# Fitting a helical minibinder to an aromatic and acidic surface

A surface that mixes aromatic rings with acidic side chains poses a double problem: a binder must cover the rings without leaving charges and hydroxyls stranded away from water. The target here was such a case, a RagB/SusD family nutrient uptake outer membrane protein from Prevotella sp., or possibly one domain of it. All structures and binding outcomes below came from computational prediction rather than measurement.

Target sequence: MYSAIKDYNIFISSAQNYGNANADSKADADLYAGEALCFRAYSYMELVRHFAKAYNAATASSDLGVPLVIAYNQLEKPHRATVAKVYEQIKADLDQAASLGIADKKGKLRSELVTADVLNMLYARYYLDTKNNEKAAEYAEKVINSEAEYVVSSNADYK

Starting 83-residue minibinder: MTNSERWQAGFIQFLPNLFKAAQVYADLKESGIPMTEDERNGFNLVRATAFTTLRFLKLLIKDGLKQFKPYKEEVEEYLEKLA

A model of the two together, with the target as the first chain:
Amino acid sequence: MYSAIKDYNIFISSAQNYGNANADSKADADLYAGEALCFRAYSYMELVRHFAKAYNAATASSDLGVPLVIAYNQLEKPHRATVAKVYEQIKADLDQAASLGIADKKGKLRSELVTADVLNMLYARYYLDTKNNEKAAEYAEKVINSEAEYVVSSNADYK
Amino acid sequence: MTNSERWQAGFIQFLPNLFKAAQVYADLKESGIPMTEDERNGFNLVRATAFTTLRFLKLLIKDGLKQFKPYKEEVEEYLEKLA
């Protein structure tokens, strides 16, 4: 799992650096960085679910979570962050992915790509894990309402 | 070293792992071997990661970055295989 996270860190940095230096390709590069942020958020949700206590609002700030490795080429494994800090990082990754264009990326023609539906599913998991059942249901409903228009896409839909 | 040179060097070091992961997924998809739910979830993440990375690499090649041009045929091959 941490090997994949290190690859996501390299990719996110690479895509954002390229987009910031290349205005004509920034929109596409930002979307690819946003996709990788979704992968990192998913990976940390899996890690914290398997290796730490379930989120509890009264104790999450002191319960030990998992180490956070989010910098490019980070060689040292830090001490375990708290459960609260891990979920804060997960939320920050999802919010950044949304702002990079994933929130508006349609999934009707691309069932295998990271789209707004994938982002909304990750938000639903995040809110379920953090015990906000109202928000979890809200995001799950967004995905359910869009699924009837879902279409498996061909390679021709790729950028 | 500029930021552009730094990220490009790091990204090039990453590419062998990308193509290896893409080939593993393509071989398993072609094999038709049934997967458990956990295996499917893991392979979906590998596929999605490779897909995103190949599309970024395709953008770099289209934009004329010479150090990535030698990968053009591999990128096109694996985008098709992962579809």

The binder initially met the target mainly through its second helix, with its first helix alongside. Each variant was built on, and compared with, the best design so far, called the baseline. Swaps always refer to binder residues.

## The second helix

L59G/L79A/E80P was predicted to destabilize the complex greatly and was dropped. Binder L59 had rested against target S25 and Y32, while the other two positions, in the third helix, made little or no contact. The variant had no reliable docking. Glycine removes a side chain and proline disrupts helices, so either packing or folding could have suffered.

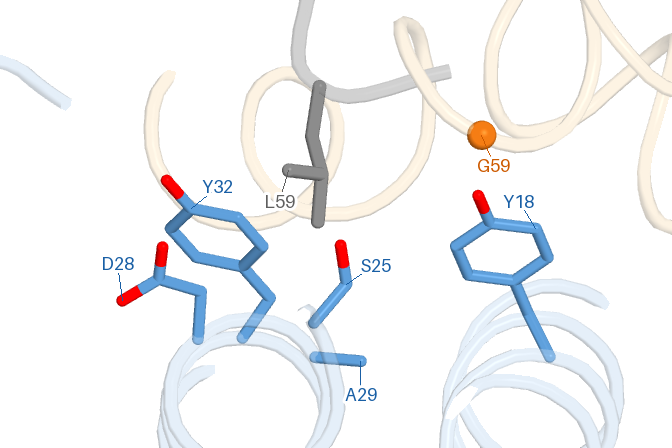
L59G laid onto the earlier pose, with the old side chain gray, the new residue orange and target Y18, S25, D28, A29 and Y32 blue. Dashes in these pictures mark polar contacts in a single prediction; a bond that most other predictions lack is treated as absent in the text.

With F51H/R55K, predicted affinity increased, and the variant became the baseline. Binder F51 had lain against target E112 and L113; histidine kept the L113 contact and hydrogen-bonded to the backbone of target S111. Lysine preserved arginine's packing on target Y32 and salt bridge to E35, and added a bridge to E112. These polar partnerships may have helped, though the pose also shifted.

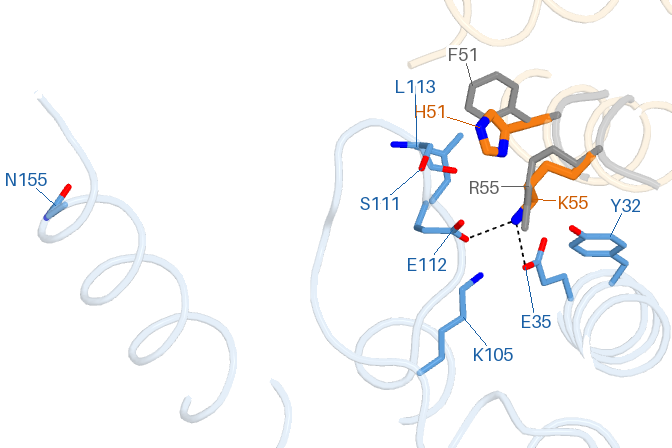
F51H/R55K with target Y32, E35, K105, S111, E112 and L113.

## The first helix

W7N/G10E/Q13E was predicted to boost binding and was carried forward. Asparagine only grazed target S14, where tryptophan had packed. Positions 10 and 13, previously without steady contacts, now reached target Y72, the first by packing and the second by a hydrogen bond. As the pose shifted, binder N17 gained a hydrogen bond to target D7, and binder H51 lost its backbone bond. The benefit plausibly came from this new foothold for the first helix.

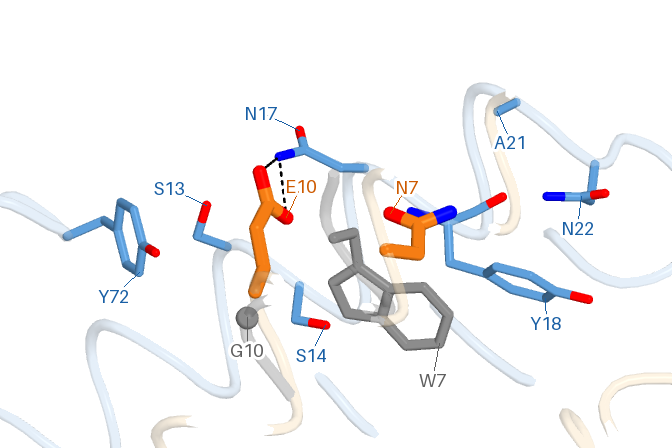
W7N and G10E, with the old binder laid onto the new pose, near target S14, N17, Y18 and Y72.

## The aromatic face and its borders

The modelled interaction got much weaker with F56V/L65Y, which was discarded. Binder F56 had spanned target F11, S14, A15, Y18 and Y32, but valine reached only F11 and Y32. Tyrosine in the binder's loop added packing on target Y18. Short, branched valine probably underfilled the space, although neither swap was tested alone.

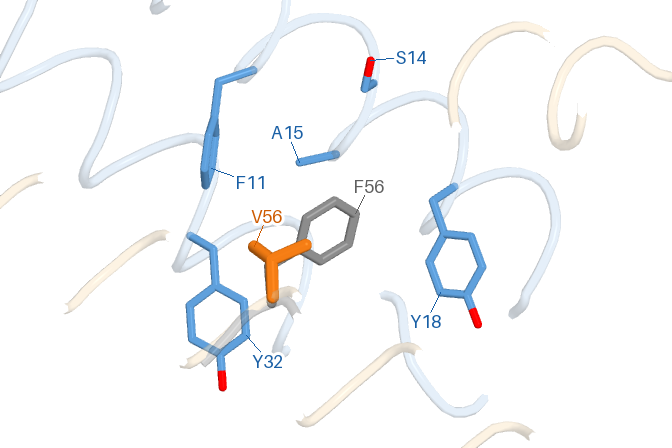
F56V with target F11, S14, A15, Y18 and Y32.

For A48V/L59F, the predicted effect was strongly negative, and the baseline stood. Binder A48 had sat against target F39 and E112, and L59 among target Y18, S25, D28, A29 and Y32. No dependable pose emerged, perhaps because larger side chains crowded one or both spots.

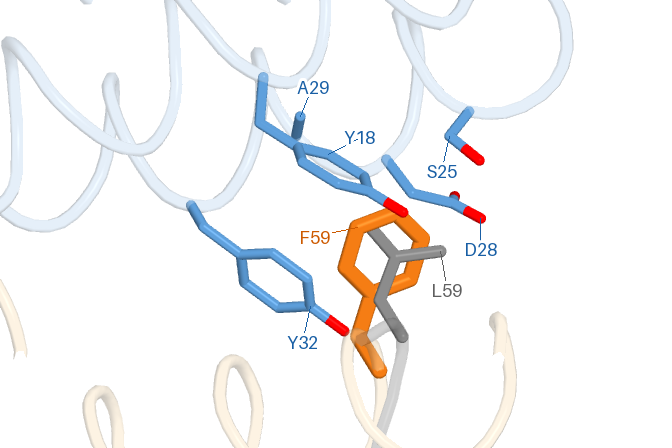
L59F with target Y18, S25, D28, A29 and Y32.

N44W/L45V was predicted to diminish binding and was not kept. Tryptophan reached target L113 and V118, whereas asparagine had only brushed S111. Valine, however, retained just target Y42 from leucine's contacts with Y8, F39 and Y42. New packing at the edge apparently did not repay the lost aromatic cover.

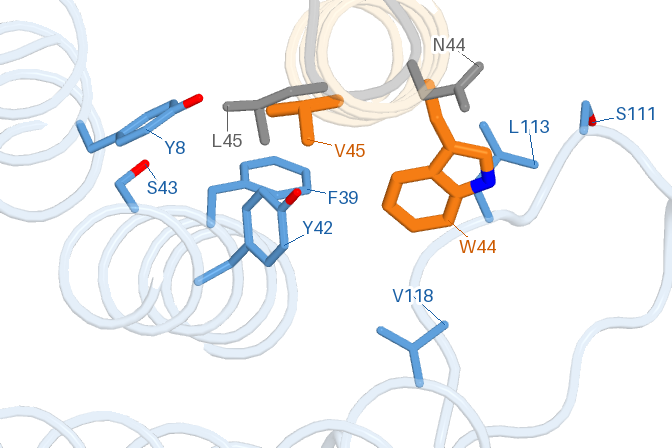
N44W/L45V with target Y8, F39, Y42, S111, L113 and V118.

Predicted affinity stayed about the same on reverting with K55R, so lysine remained. Both residues packed on target Y32 and paired with E35, despite the like charge of target K105 nearby. Either long, positive side chain seemed to serve, which cautions against crediting lysine alone for the earlier gain.

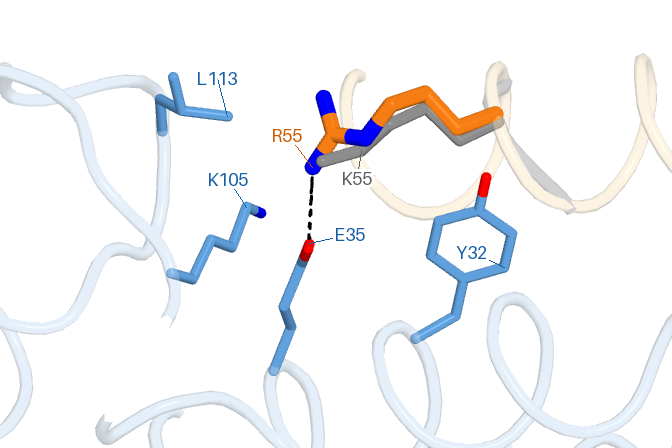
K55R with target Y32, E35, K105 and L113.

N7M/L59N/L60V was predicted to destabilize the complex severely and was set aside. Binder N7 had hardly touched the target, but both leucines had covered target Y18. The variant found no trustworthy pose. Polar asparagine and shorter valine may have made poor partners for that ring.

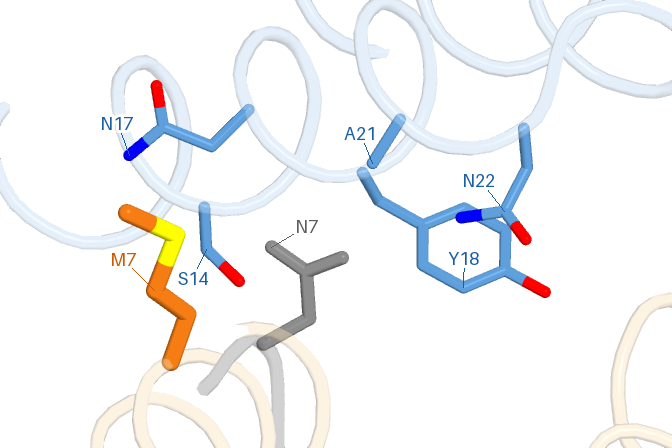
N7M laid onto the earlier pose, near target S14, N17, Y18, A21 and N22.

## Polar contacts and the rim

Predicted affinity decreased sharply with E10G/A21V, which was dropped. Glycine gave up the packing on target Y72, while position 21 had no steady contact before or after. The pose moved, and binder F14 and N17 lost contacts with target D7, suggesting that E10 had helped seat the first helix.

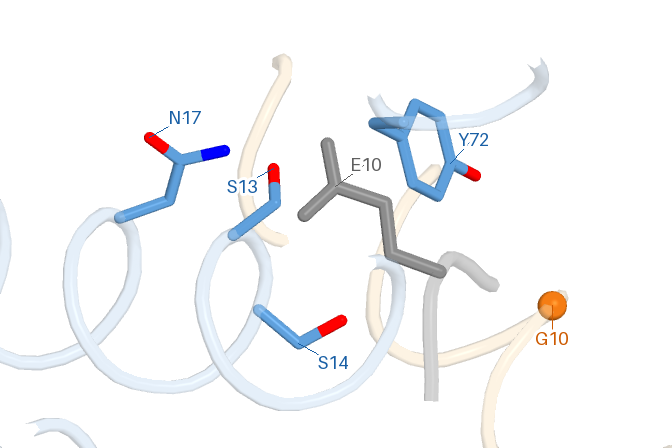
E10G with target S13, S14, N17 and Y72.

E13M/A48Q made the modelled interaction weaker and was also left behind. Methionine could not reproduce glutamate's hydrogen bond to target Y72 and scarcely reached it. Glutamine kept alanine's contact with target F39 but not with E112. Either loss could have mattered.

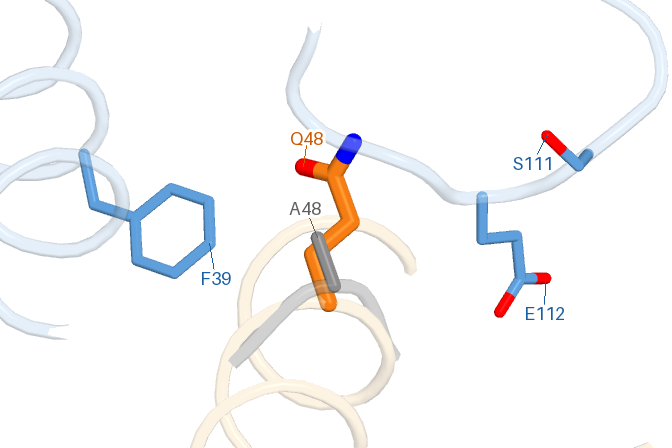
A48Q with target F39, S111 and E112.

The predicted effect of L18I/L65K was neutral, leaving the baseline in place. Binder position 18 had no steady target contact, and position 65 only skimmed target Y18 as either leucine or lysine. Such peripheral positions probably had little to gain or lose.

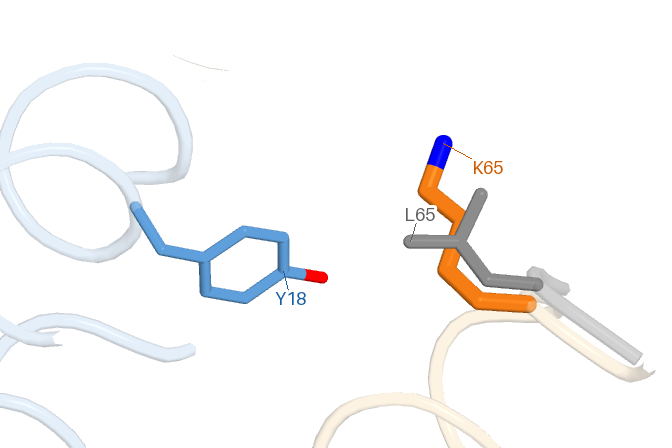
L65K beside target Y18.

D63N left predicted binding essentially unchanged and was not adopted. Asparagine kept aspartate's hydrogen bonds to target Y18 and S25, though not its packing on Y18. These hydroxyls seemed to need a hydrogen-bonding partner more than a negative charge.

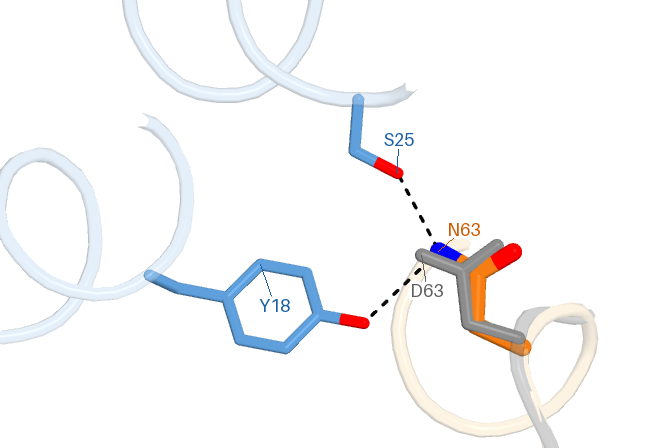
D63N with target Y18 and S25.

## The two threonines of the second helix

T49V was predicted to diminish binding, so threonine stayed. Valine has nearly the same shape and packed on target Y8 and F39, but it lacks the hydroxyl that had hydrogen-bonded to Y8. Binder N17 also lost its bond to target D7. Because this swap stood alone, it offered good evidence that the hydroxyl mattered.

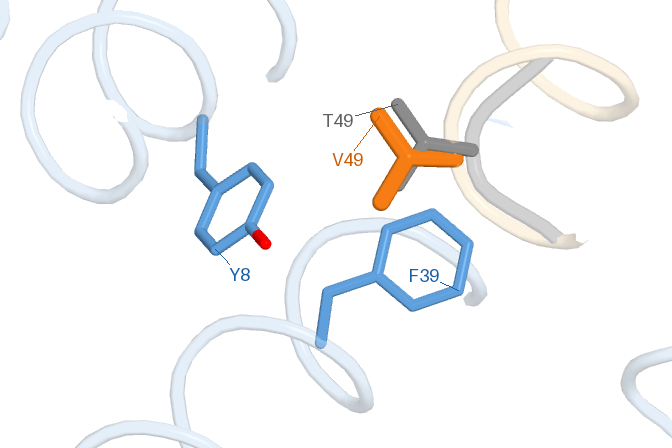
T49V with target Y8 and F39.

With N3R/R47L/T52I, the modelled interaction got far weaker, and the variant was discarded. Position 3 made no steady contact either way. Leucine forfeited arginine's salt bridge to target E112. Isoleucine still packed on target F11, E35 and F39 and reached A36, but lost threonine's contact with Y32 and hydrogen bond to E35. Depriving these glutamates of polar partners was a likely cost.

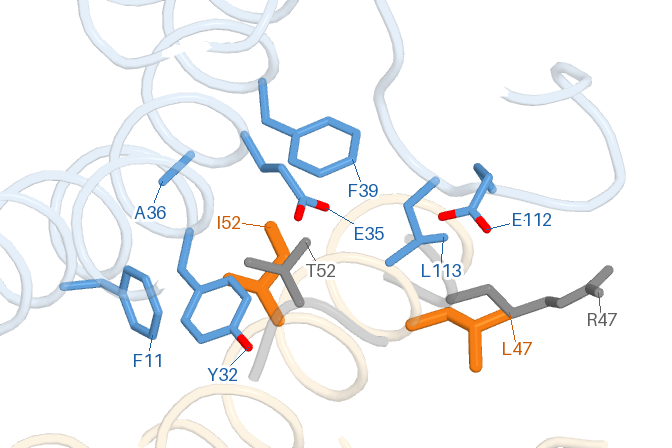
R47L and T52I with target F11, Y32, E35, A36, F39 and E112.

## Where the two helices meet the target

N7L was predicted to stabilize the complex and became the baseline. Like asparagine, leucine made only glancing contact with target S14 and Y18, so its own contacts did not explain the gain. Nearby, binder E10 gained a hydrogen bond to target S14, and both E10 and E13 packed on target I10. Leucine favors helices more than asparagine does and may have steadied this segment.

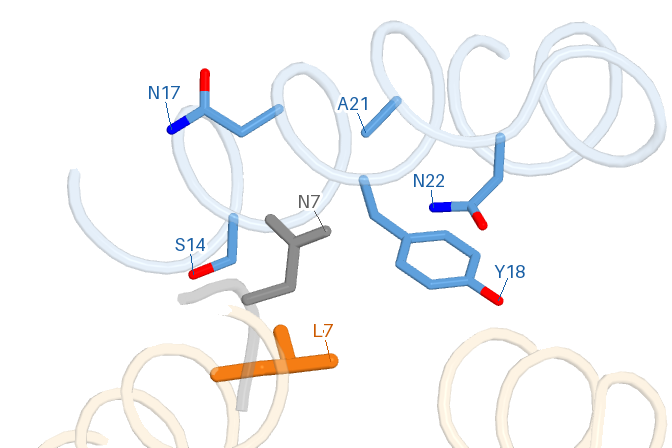
N7L near target S14, N17, Y18, A21 and N22.

E10K/N17V/N41D had a large negative predicted effect and was not retained. Lysine still touched target Y72 but lost I10 and the hydrogen bond to S14, and valine gave up the bond to target D7. Aspartate touched target K159, where asparagine had grazed Y42. The pose shifted and binder E13 lost its bond to target Y72, so the first helix's polar anchoring appeared to unravel.

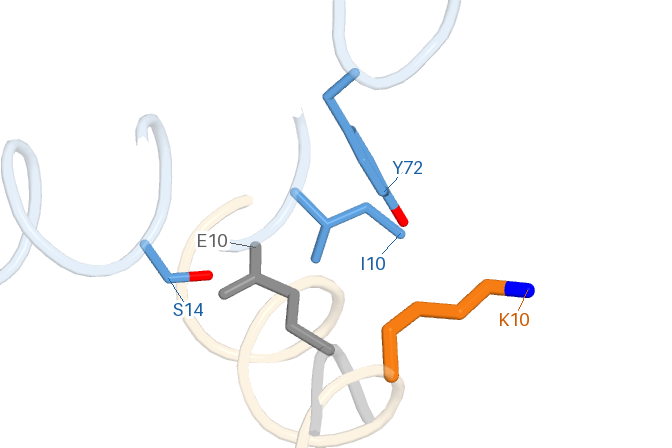
E10K with target I10, S14 and Y72.

Predicted affinity decreased steeply for L45M/A48L/L59Y, and the baseline held. The original residues had fitted against target F39 and Y42, F39 and E112, and the patch around Y32, respectively. No credible pose remained. Crowding at position 48 or 59 was plausible, but the swaps could not be separated.

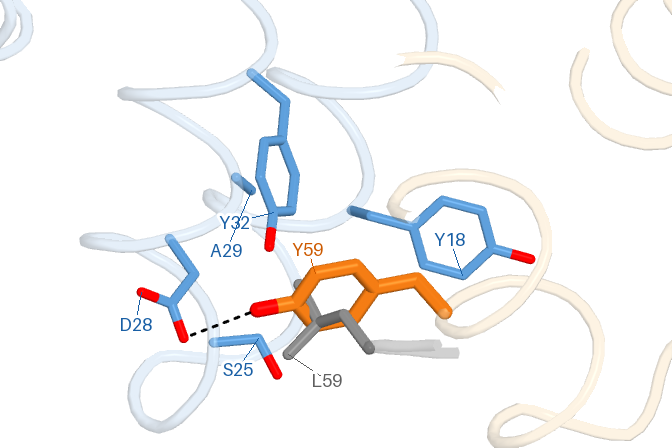
L59Y with target Y18, S25, D28, A29 and Y32.

L7M/F14T/F56L left the modelled interaction about as strong and was not taken up. Methionine packed on target S13, S14, N17 and Y72, which was more than leucine had managed. Threonine lost phenylalanine's contact with target F11. Leucine at 56 released target S14 and Y18 but, unlike the earlier valine, kept A15. Gains and losses may have cancelled, and a ring at 56 was evidently not essential in this setting.

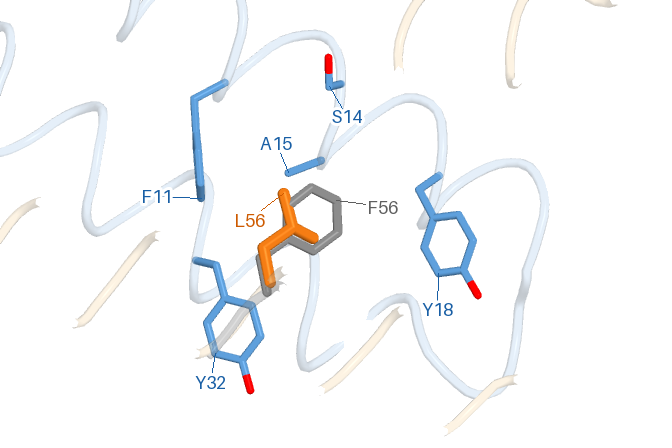
F56L with target F11, S14, A15, Y18 and Y32.

## What this target wants from a binder

The best design carried W7L/G10E/Q13E/F51H/R55K. Its predicted affinity was far higher than the starting design's, and its interface was modelled with confidence.

Final sequence: MTNSERLQAEFIEFLPNLFKAAQVYADLKESGIPMTEDERNGFNLVRATAHTTLKFLKLLIKDGLKQFKPYKEEVEEYLEKLA

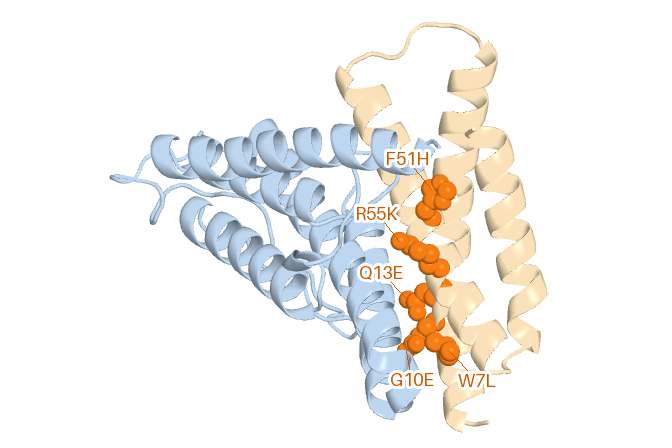
The final complex, with the target pale blue, the binder pale orange and side chains that differ from the start as orange spheres.

The predictions favored hydrophobic cover for the target's rings: leucine at binder positions 45, 59 and 60, a small alanine at 48, and phenylalanine at 56, where leucine was tolerated in one combination. Every variant that changed position 48 or 59 fared worse, though all carried other swaps too.

They also favored polar partners within and around that packing: threonine at binder 49 for target Y8, threonine at 52 and lysine or arginine at 55 for target E35, and aspartate or asparagine at 63 for target Y18 and S25. Histidine at 51, beside target E112, arrived with an improvement but was never tested alone. On the first helix, the preferred set was leucine at 7, glutamates at 10 and 13 facing target I10, S14 and Y72, and asparagine at 17 for target D7.

The changes to avoid, according to the models, were enlarging position 48, replacing leucine 59, shortening 45 or 56 to valine, and trading hydrogen-bonding side chains at the interface for purely hydrophobic ones.